# Nanobody substitutions against a YchJ-like NTF2-like domain

The target is a YchJ-like middle NTF2-like domain-containing protein from Synechococcales.

Target sequence: MPGGFAQDSGPCPCGGGEYSRCCGPLHRQERRAETAEQLMRSRYSAFAKGEVDYLLQTHEPTESRRALRQACRQTRWLGLSILAVDGGGAADLEGTVRFEARHREGVLVETSLFQRRGGTLAGEWFYVRAIELNS

Starting nanobody, numbered sequentially along the chain: EVQLLESGGGEVQPGGSLRLSCAASGFTFSDHNMSWYRQAPGKQREWVSEISQGGRTEYAESVKGRFTISRDNAKNTLYLQMSSLRAEDTAVYYCAKGASFGFVFQPVHWGQGTLVTVKP

This is the structural model for those sequences.
């Protein structure tokens, strides 16, 4: 039987414990990310697991579904480390997360910008862009 | 294979203007946001401007009012018109496929860059 149960088992790609209790509920839309860091971790896990619908829903404006699916297939992510967080909490309208993402070809260091939709505290967190990148 | 080829850099006096171009191939250009980044010596690469698939533009505060991003989807070309250039604009400028930056999650597609030097 294909389904979320089999895909829901095992460690979360983001390093936050069991997938079923970490990013899985966000990917299944049972919960929304409460902080920019949680959104960032859940997007990392979505790329690692190919959760294209989640990536489309959490990015403004986004690439085609086909392009995202190809991107998820092309990189094998090996681990995630959070280096710094600025803002992005319950009382914030935006925040940044600096992280290190490891893959077979190297290491990416990025500072990502996140904002709440509509510019209000009720808005969902979404990914906006990378504001600093390793070269 | 995605290819991005920047051109148009050079030396210019303060207050001068340059127009950068980025020729794109290997993907459906019109489906993607496109961005300019720049990297000054000793600094991390920083975002400058973005234009969406639909033509919405955004700018870093440091360049707002002086730089204009545009695209020509028929020619698969991204542009950056730079005016009122200052010494702090000296950098290598990179075109980037706007790629779902969740970019951490995809290979970065950059050109080789084009150097802009604003003379002291």
């Amino acid at each position: 039987m294909p389904g979320g149960f089999a895909q829901d088992s095992g460690p979360c790609p983001c390093g936050g414990g069991e997938y079923s209790r970490c990013c899985g509920p966000l990917h299944r839309q049972e919960r929304r990310a409460e902080t920019a860091e949680q959104l960032m971790r859940s997007r990392y896990s979505a790329f690692a697991k190919g959760e294209v619908d989640y990536l489309l829903q959490t990015h403004e404006p986004t690439e085609s579904r086909r392009a995202l699916r190809q991107a998820c297939r092309q990189t094998r992510w090996l681990g995630l480390s959070i280096l710094a967080v600025d803002g992005g909490g319950a009382a914030d309208l935006e925040g940044t997360v600096r992280f290190e993402a490891r893959h077979r070809e190297g290491v990416l260091v990025e500072t990502s910008l996140f904002q709440r939709r509509g510019g209000t505290l009720a808005g969902e967190w979404f990914y906006v862009r990378a504001i600093e990148l390793n070269s | 294979e995605v290819q991005l080829l920047e051109s148009g850099g050079g030396e210019v006096q303060p207050g001068g203007s340059l127009r950068l171009s980025c020729a794109a191939s290997g993907f459906t250009f019109s489906d993607h946001n496109m961005s300019w980044y720049r990297q000054a010596p000793g600094k991390q690469r920083e975002w400058v401007s973005e234009i969406s698939q639909g033509g919405r533009t955004e700018y870093a505060e440091s360049v707002k009012g002086r730089f204009t991003i545009s695209r020509d989807n028929a020619k698969n070309t991204l542009y950056l018109q730079m005016s009122s250039l200052r010494a702090e604009d000296t950098a290598v400028y990179y075109c980037a496929k706007g790629a779902s930056f969740g970019f951490v999650f995809q290979p970065v597609h950059w050109g080789q860059g084009t150097l802009v030097t604003v003379k002291p």

Every structure and binding outcome here is computed; nothing has been measured.

## The CDR2 salt bridge and the CDR3 loop

Step 1. Is E58K with F103P a help, a hindrance, or neither for binding the target?

Prediction: A hindrance, so the starting design remains the running best. Originally, binder Glu58 forms a salt bridge with target Arg129, and binder Phe103 grazes target Leu108, Glu110, Tyr127 and Ala130. The variant cannot be placed reliably on the target, so its contacts are unknown. Lysine could repel the arginine, and proline could distort CDR3.

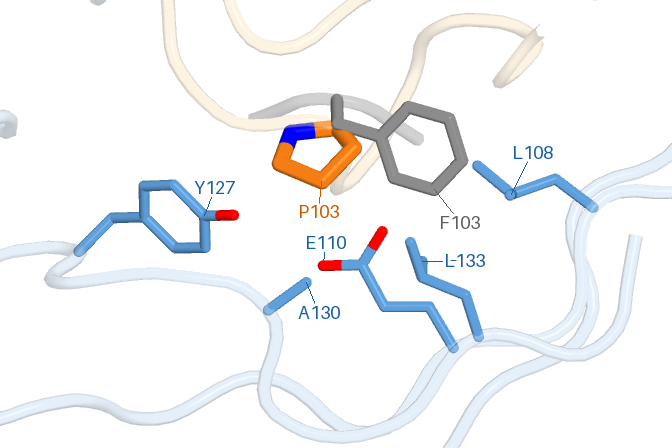
F103P near target Leu108, Glu110 and Tyr127, with the old side chain gray, the new one orange and target residues blue. Here and below, any dashes link polar atoms that lie close in one sampled model; a bond that most other predictions lack is treated as absent in the text.

Step 2. Does P107F do anything to binding at all?

Prediction: Yes, it strengthens it greatly, and P107F is carried forward. Binder Pro107 only brushes target Thr75, whereas phenylalanine rests against it. That contact seems small for so large a gain, so replacing the rigid proline may also let CDR3 settle differently.

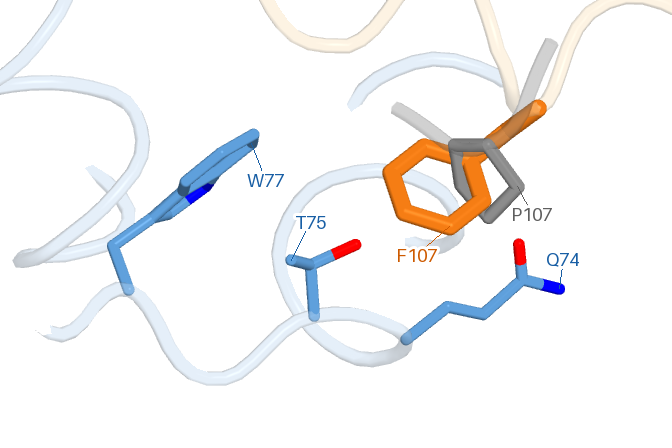
P107F beside target Gln74, Thr75 and Trp77.

Step 3. Which better describes the Q106F variant: a stronger binder than the running best, or a weaker one?

Prediction: Neither; it binds about equally and is not kept. Binder Gln106 has no stable partner, while phenylalanine lies against target Trp77 and His103. Binder Phe105 also reaches target Ser135, and binder Phe107 reaches target Phe47. The contacts do not explain why this extra packing brings no gain.

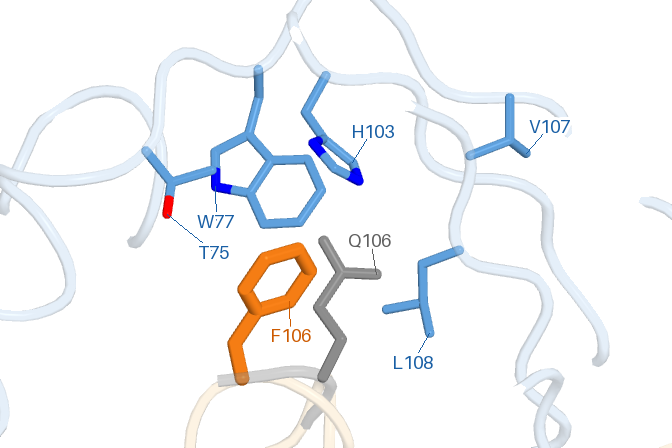
Q106F near target Thr75, Trp77 and His103.

Step 4. What is the verdict on E58Y with A99P: a help, a hindrance, or neither?

Prediction: A hindrance, and the pair is dropped. Tyrosine at binder position 58 reduces the salt bridge with target Arg129 to a glancing contact. At binder position 99, a faint contact with target His59 gives way to one with Glu63. The lost charge pair is a plausible cause, though proline may contribute.

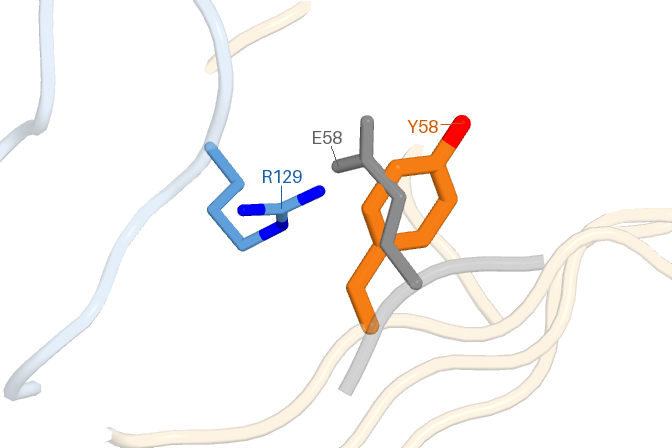
E58Y beside target Arg129.

## Around target Tyr127 and Arg129

Step 5. Do S100L and F103H together do anything to binding?

Prediction: Yes, they weaken it, and neither is kept. Binder Ser100 hydrogen-bonds to target Tyr127, while leucine merely skims target His59 and Glu63. In the running best, binder Phe103 nestles among target Met40, Arg43, Tyr44, Phe47 and Phe99; histidine makes only a backbone hydrogen bond to Tyr127. A smaller, more polar ring probably suits this largely hydrophobic pocket less well, but either substitution could be responsible.

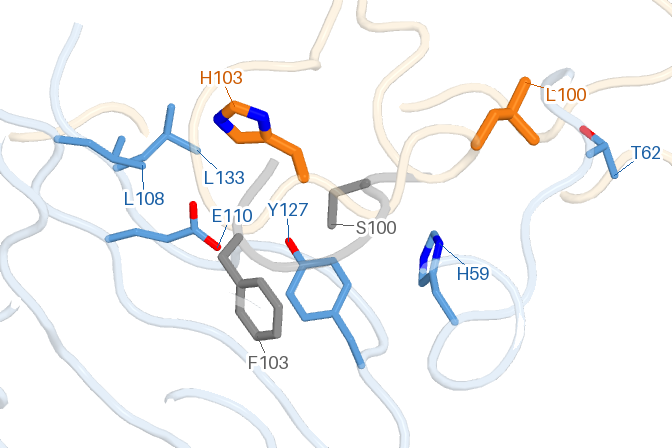
F103H and S100L near target His59, Glu110 and Tyr127, with the old binder laid onto the new pose.

Step 6. Is the S100G variant a stronger binder than the running best, or a weaker one?

Prediction: Neither; binding is about equivalent, and serine stays. Binder Ser100's hydrogen bond to target Tyr127 gives way to a backbone bond with target His59. Binder Gln106 gains a hydrogen bond to target Thr75, and binder Phe107 meets target Leu68. The serine side chain appears dispensable.

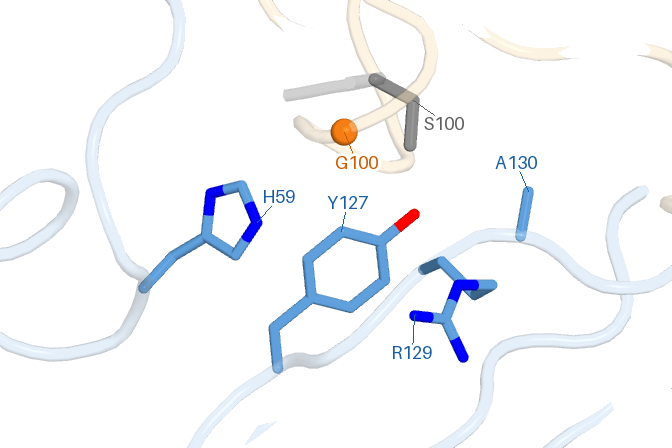
S100G near target His59, Tyr127 and Arg129.

Step 7. Is S100G with F101P a help, a hindrance, or neither?

Prediction: Neither, really, so the running best stands. Binder Gly100 bonds to target Tyr127 through the backbone, standing in for serine's bond. Binder Pro101 keeps a backbone hydrogen bond to target Arg43 but loses phenylalanine's packing against target Phe47, Glu63 and Leu68. In this setting, the ring seems less important than its contacts suggest.

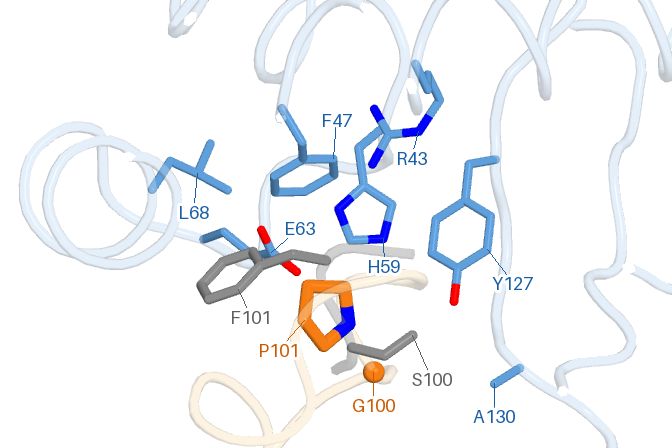
F101P and S100G among target Arg43, Phe47, Leu68 and Tyr127.

Step 8. Does E58Y alone change binding at all?

Prediction: Yes, it weakens it, and glutamate stays. Binder Tyr58 only grazes target Glu60 and Arg129, and the salt bridges from both binder Glu58 and Glu50 to that arginine disappear. New contacts elsewhere, including a salt bridge from binder Asp31 to target Arg66, do not compensate. This suggests that a neutral ring is a poor substitute for negative charge beside the arginine.

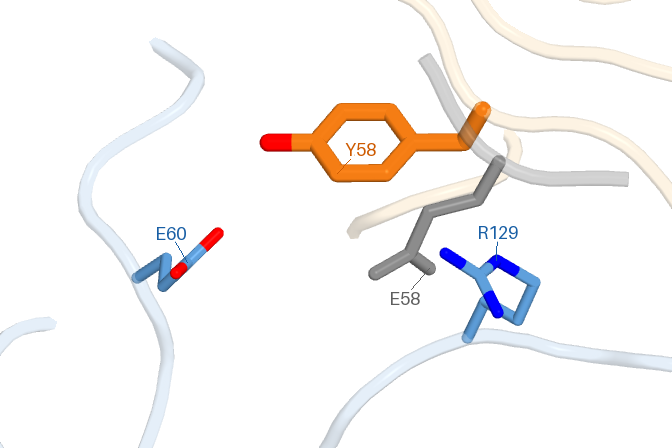
E58Y near target Glu60 and Arg129.

## CDR3 and the target's aromatic surface

Step 9. Which describes the variant with F103Y and Q106P: stronger than the running best, or weaker?

Prediction: A weaker binder, and it is set aside. Binder Phe103 occupies the pocket around target Tyr44 and Phe99, whereas tyrosine lies against target Glu63 instead. Binder Pro106 brushes target Thr75, where glutamine has no lasting contact. The pocket may not accommodate the added hydroxyl, or proline may bend the loop away.

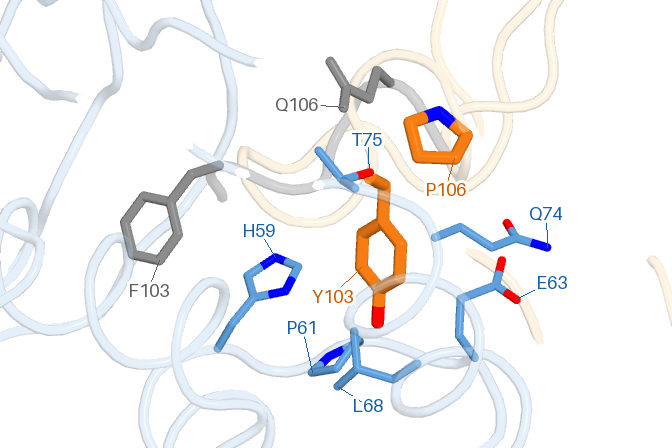
F103Y and Q106P near target Glu63, Leu68 and Thr75, with the old binder laid onto the new pose.

Step 10. What is the verdict on V104I with F105G: a help, a hindrance, or neither?

Prediction: A help, and both join P107F in the running best. Binder Ile104 leans on target Phe47 just as valine does, and neither residue at binder position 105 holds a steady contact. Framework Arg45 of the binder gains a hydrogen bond to target Ser135. The local contacts explain little: isoleucine may fill space better, or glycine may remove an idle ring and ease the turn.

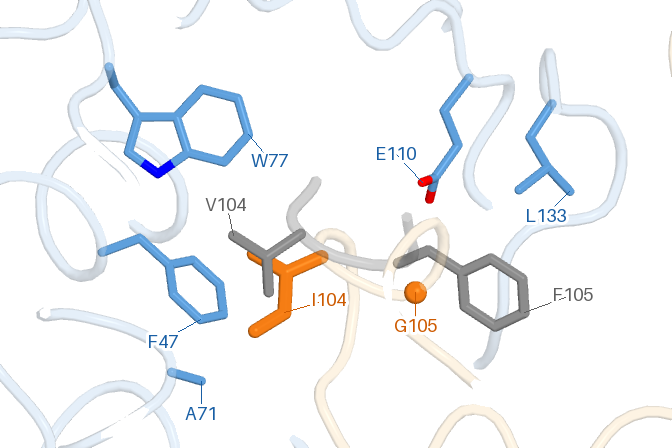
V104I and F105G near target Phe47, Trp77 and Glu110.

Step 11. Does Q106A do anything to binding?

Prediction: Yes, it weakens it, and it is not kept. Binder Gln106 skims target His103, while alanine sits against target Trp77. Binder Arg56 gains a salt bridge to target Glu60 and binder Phe107 meets target Phe47, but binder Gln44 loses its packing against target Leu133. These mixed changes give no clear reason for the decline.

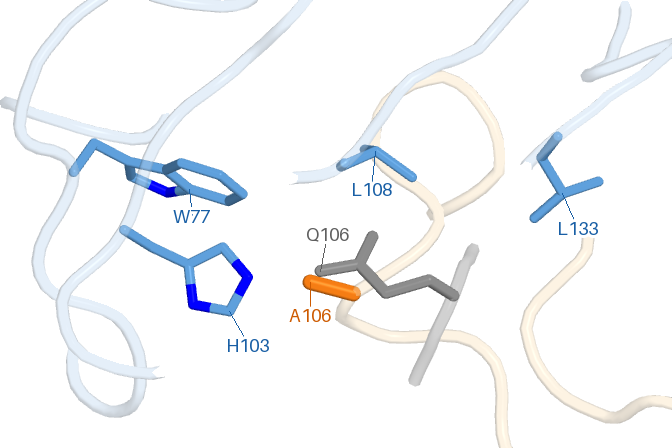
Q106A near target Trp77, His103 and Leu133.

Step 12. Is the variant with S100G and Q106F a stronger binder than the running best, or a weaker one?

Prediction: A stronger binder, and both substitutions are carried forward. Binder Gly100 gives up serine's backbone bond to target His59 and packing against Pro61, leaving only light contacts. Binder Phe106 spreads across target Thr75, Trp77 and His103, a surface suited to an aromatic ring. Binder Gly105 gains a backbone bond to target Glu110, and binder Phe107 reaches target Phe47. Each substitution is neutral alone in earlier steps, so the benefit may depend on their pairing or on binder Ile104 and Gly105.

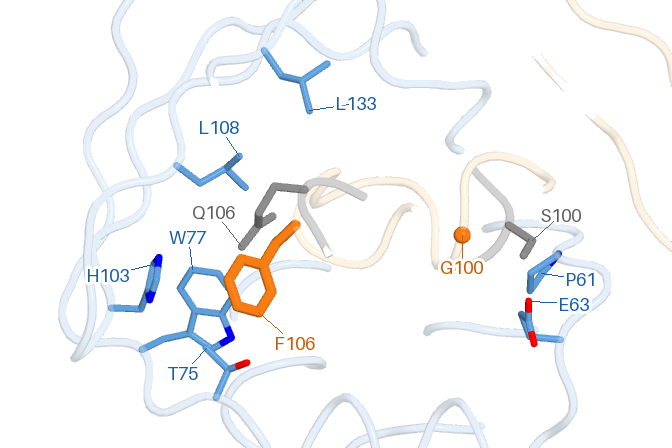
Q106F and S100G near target Glu63, Thr75, Trp77 and His103.

Step 13. Is F103P with F106A a help, a hindrance, or neither?

Prediction: A hindrance, so both rings stay. Binder Phe103 fills its pocket and makes backbone hydrogen bonds to target Ser112 and Tyr127; proline only brushes target Leu108. Binder Ala106 loses the patch around target Trp77, and binder Phe101 parts from target Ala67 and Ala71. Both substitutions remove aromatic surface, and proline cannot donate a backbone hydrogen bond, so the cost may be shared.

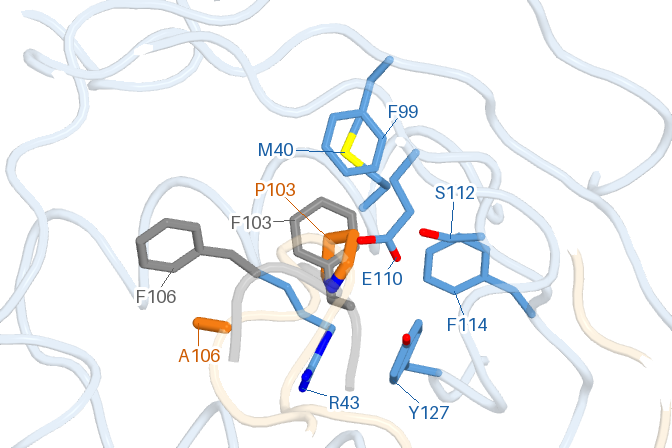
F103P and F106A with target Met40, Phe99, Ser112 and Tyr127.

Step 14. Do I104V and F106A together affect binding at all?

Prediction: Yes, they weaken it greatly, and both are dropped. Binder Ile104 now rests on target Trp77 and Leu108, while valine shifts to target Ala130 and Leu133 and makes a backbone bond to Glu110. Binder Ala106 scarcely reaches target Trp77 and His103, which phenylalanine covers. Shrinking both side chains probably loosens the loop's hold on this patch.

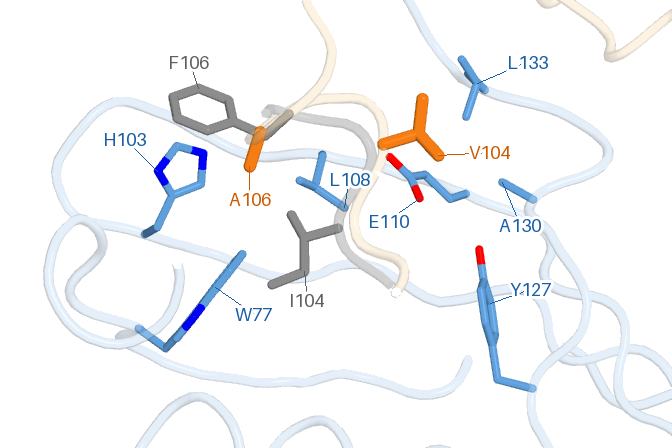
I104V and F106A near target Trp77, His103 and Leu108, with the old binder laid onto the new pose.

Step 15. Which better describes the F107D variant: stronger than the running best, or weaker?

Prediction: A far weaker binder, so phenylalanine stays. Binder Phe107 lies against target Phe47, Ala71 and Trp77, while aspartate finds no stable partner. Binder Tyr37, Arg45 and Ile104 also lose packing against target Leu133, Ser135 and Leu108, respectively. Burying a charge on this nonpolar surface would be costly, and the disturbance appears to spread to the framework.

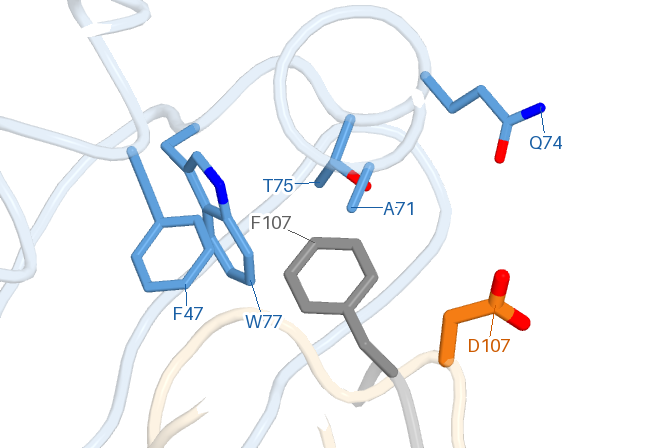
F107D near target Phe47, Ala71 and Trp77.

## The interface as a whole

The overall best design comes from step 12. It carries S100G, V104I, F105G, Q106F and P107F, and is predicted to bind far better than the start, with a confidently modelled interface.

Its sequence: EVQLLESGGGEVQPGGSLRLSCAASGFTFSDHNMSWYRQAPGKQREWVSEISQGGRTEYAESVKGRFTISRDNAKNTLYLQMSSLRAEDTAVYYCAKGAGFGFIGFFVHWGQGTLVTVKP

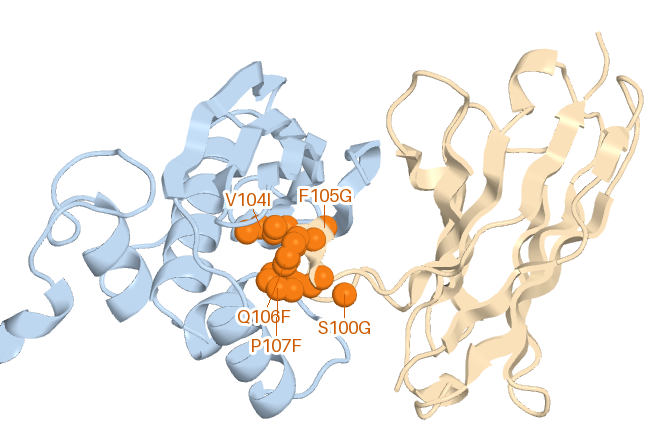
The final complex, with the target pale blue, the binder pale orange and side chains that differ from the start as orange spheres.

The predictions favor a CDR3 rich in large hydrophobic side chains. Binder Phe107 covers target Phe47, Ala71 and Trp77, and has the clearest support from single substitutions. Binder Phe103 fills the pocket around target Tyr44 and Phe99, while binder Ile104 and Phe106 both meet target Trp77; support for these comes from paired substitutions. Glycine suits binder positions 100 and 105.

Outside that loop, the predictions favor negative charge at binder position 58, which joins binder Glu50 in pairing with target Arg129. The model also pairs binder Lys97 with target Glu63 and sets binder Tyr37, Arg45, Trp47 and Trp110 along the target strand from Arg129 to Leu133, though no step varies them.

The predictions disfavor aspartate at binder position 107, alanine at 106 and loss of the acid at 58. Every variant that replaces binder Phe103 also fares worse, so that ring is best left in place.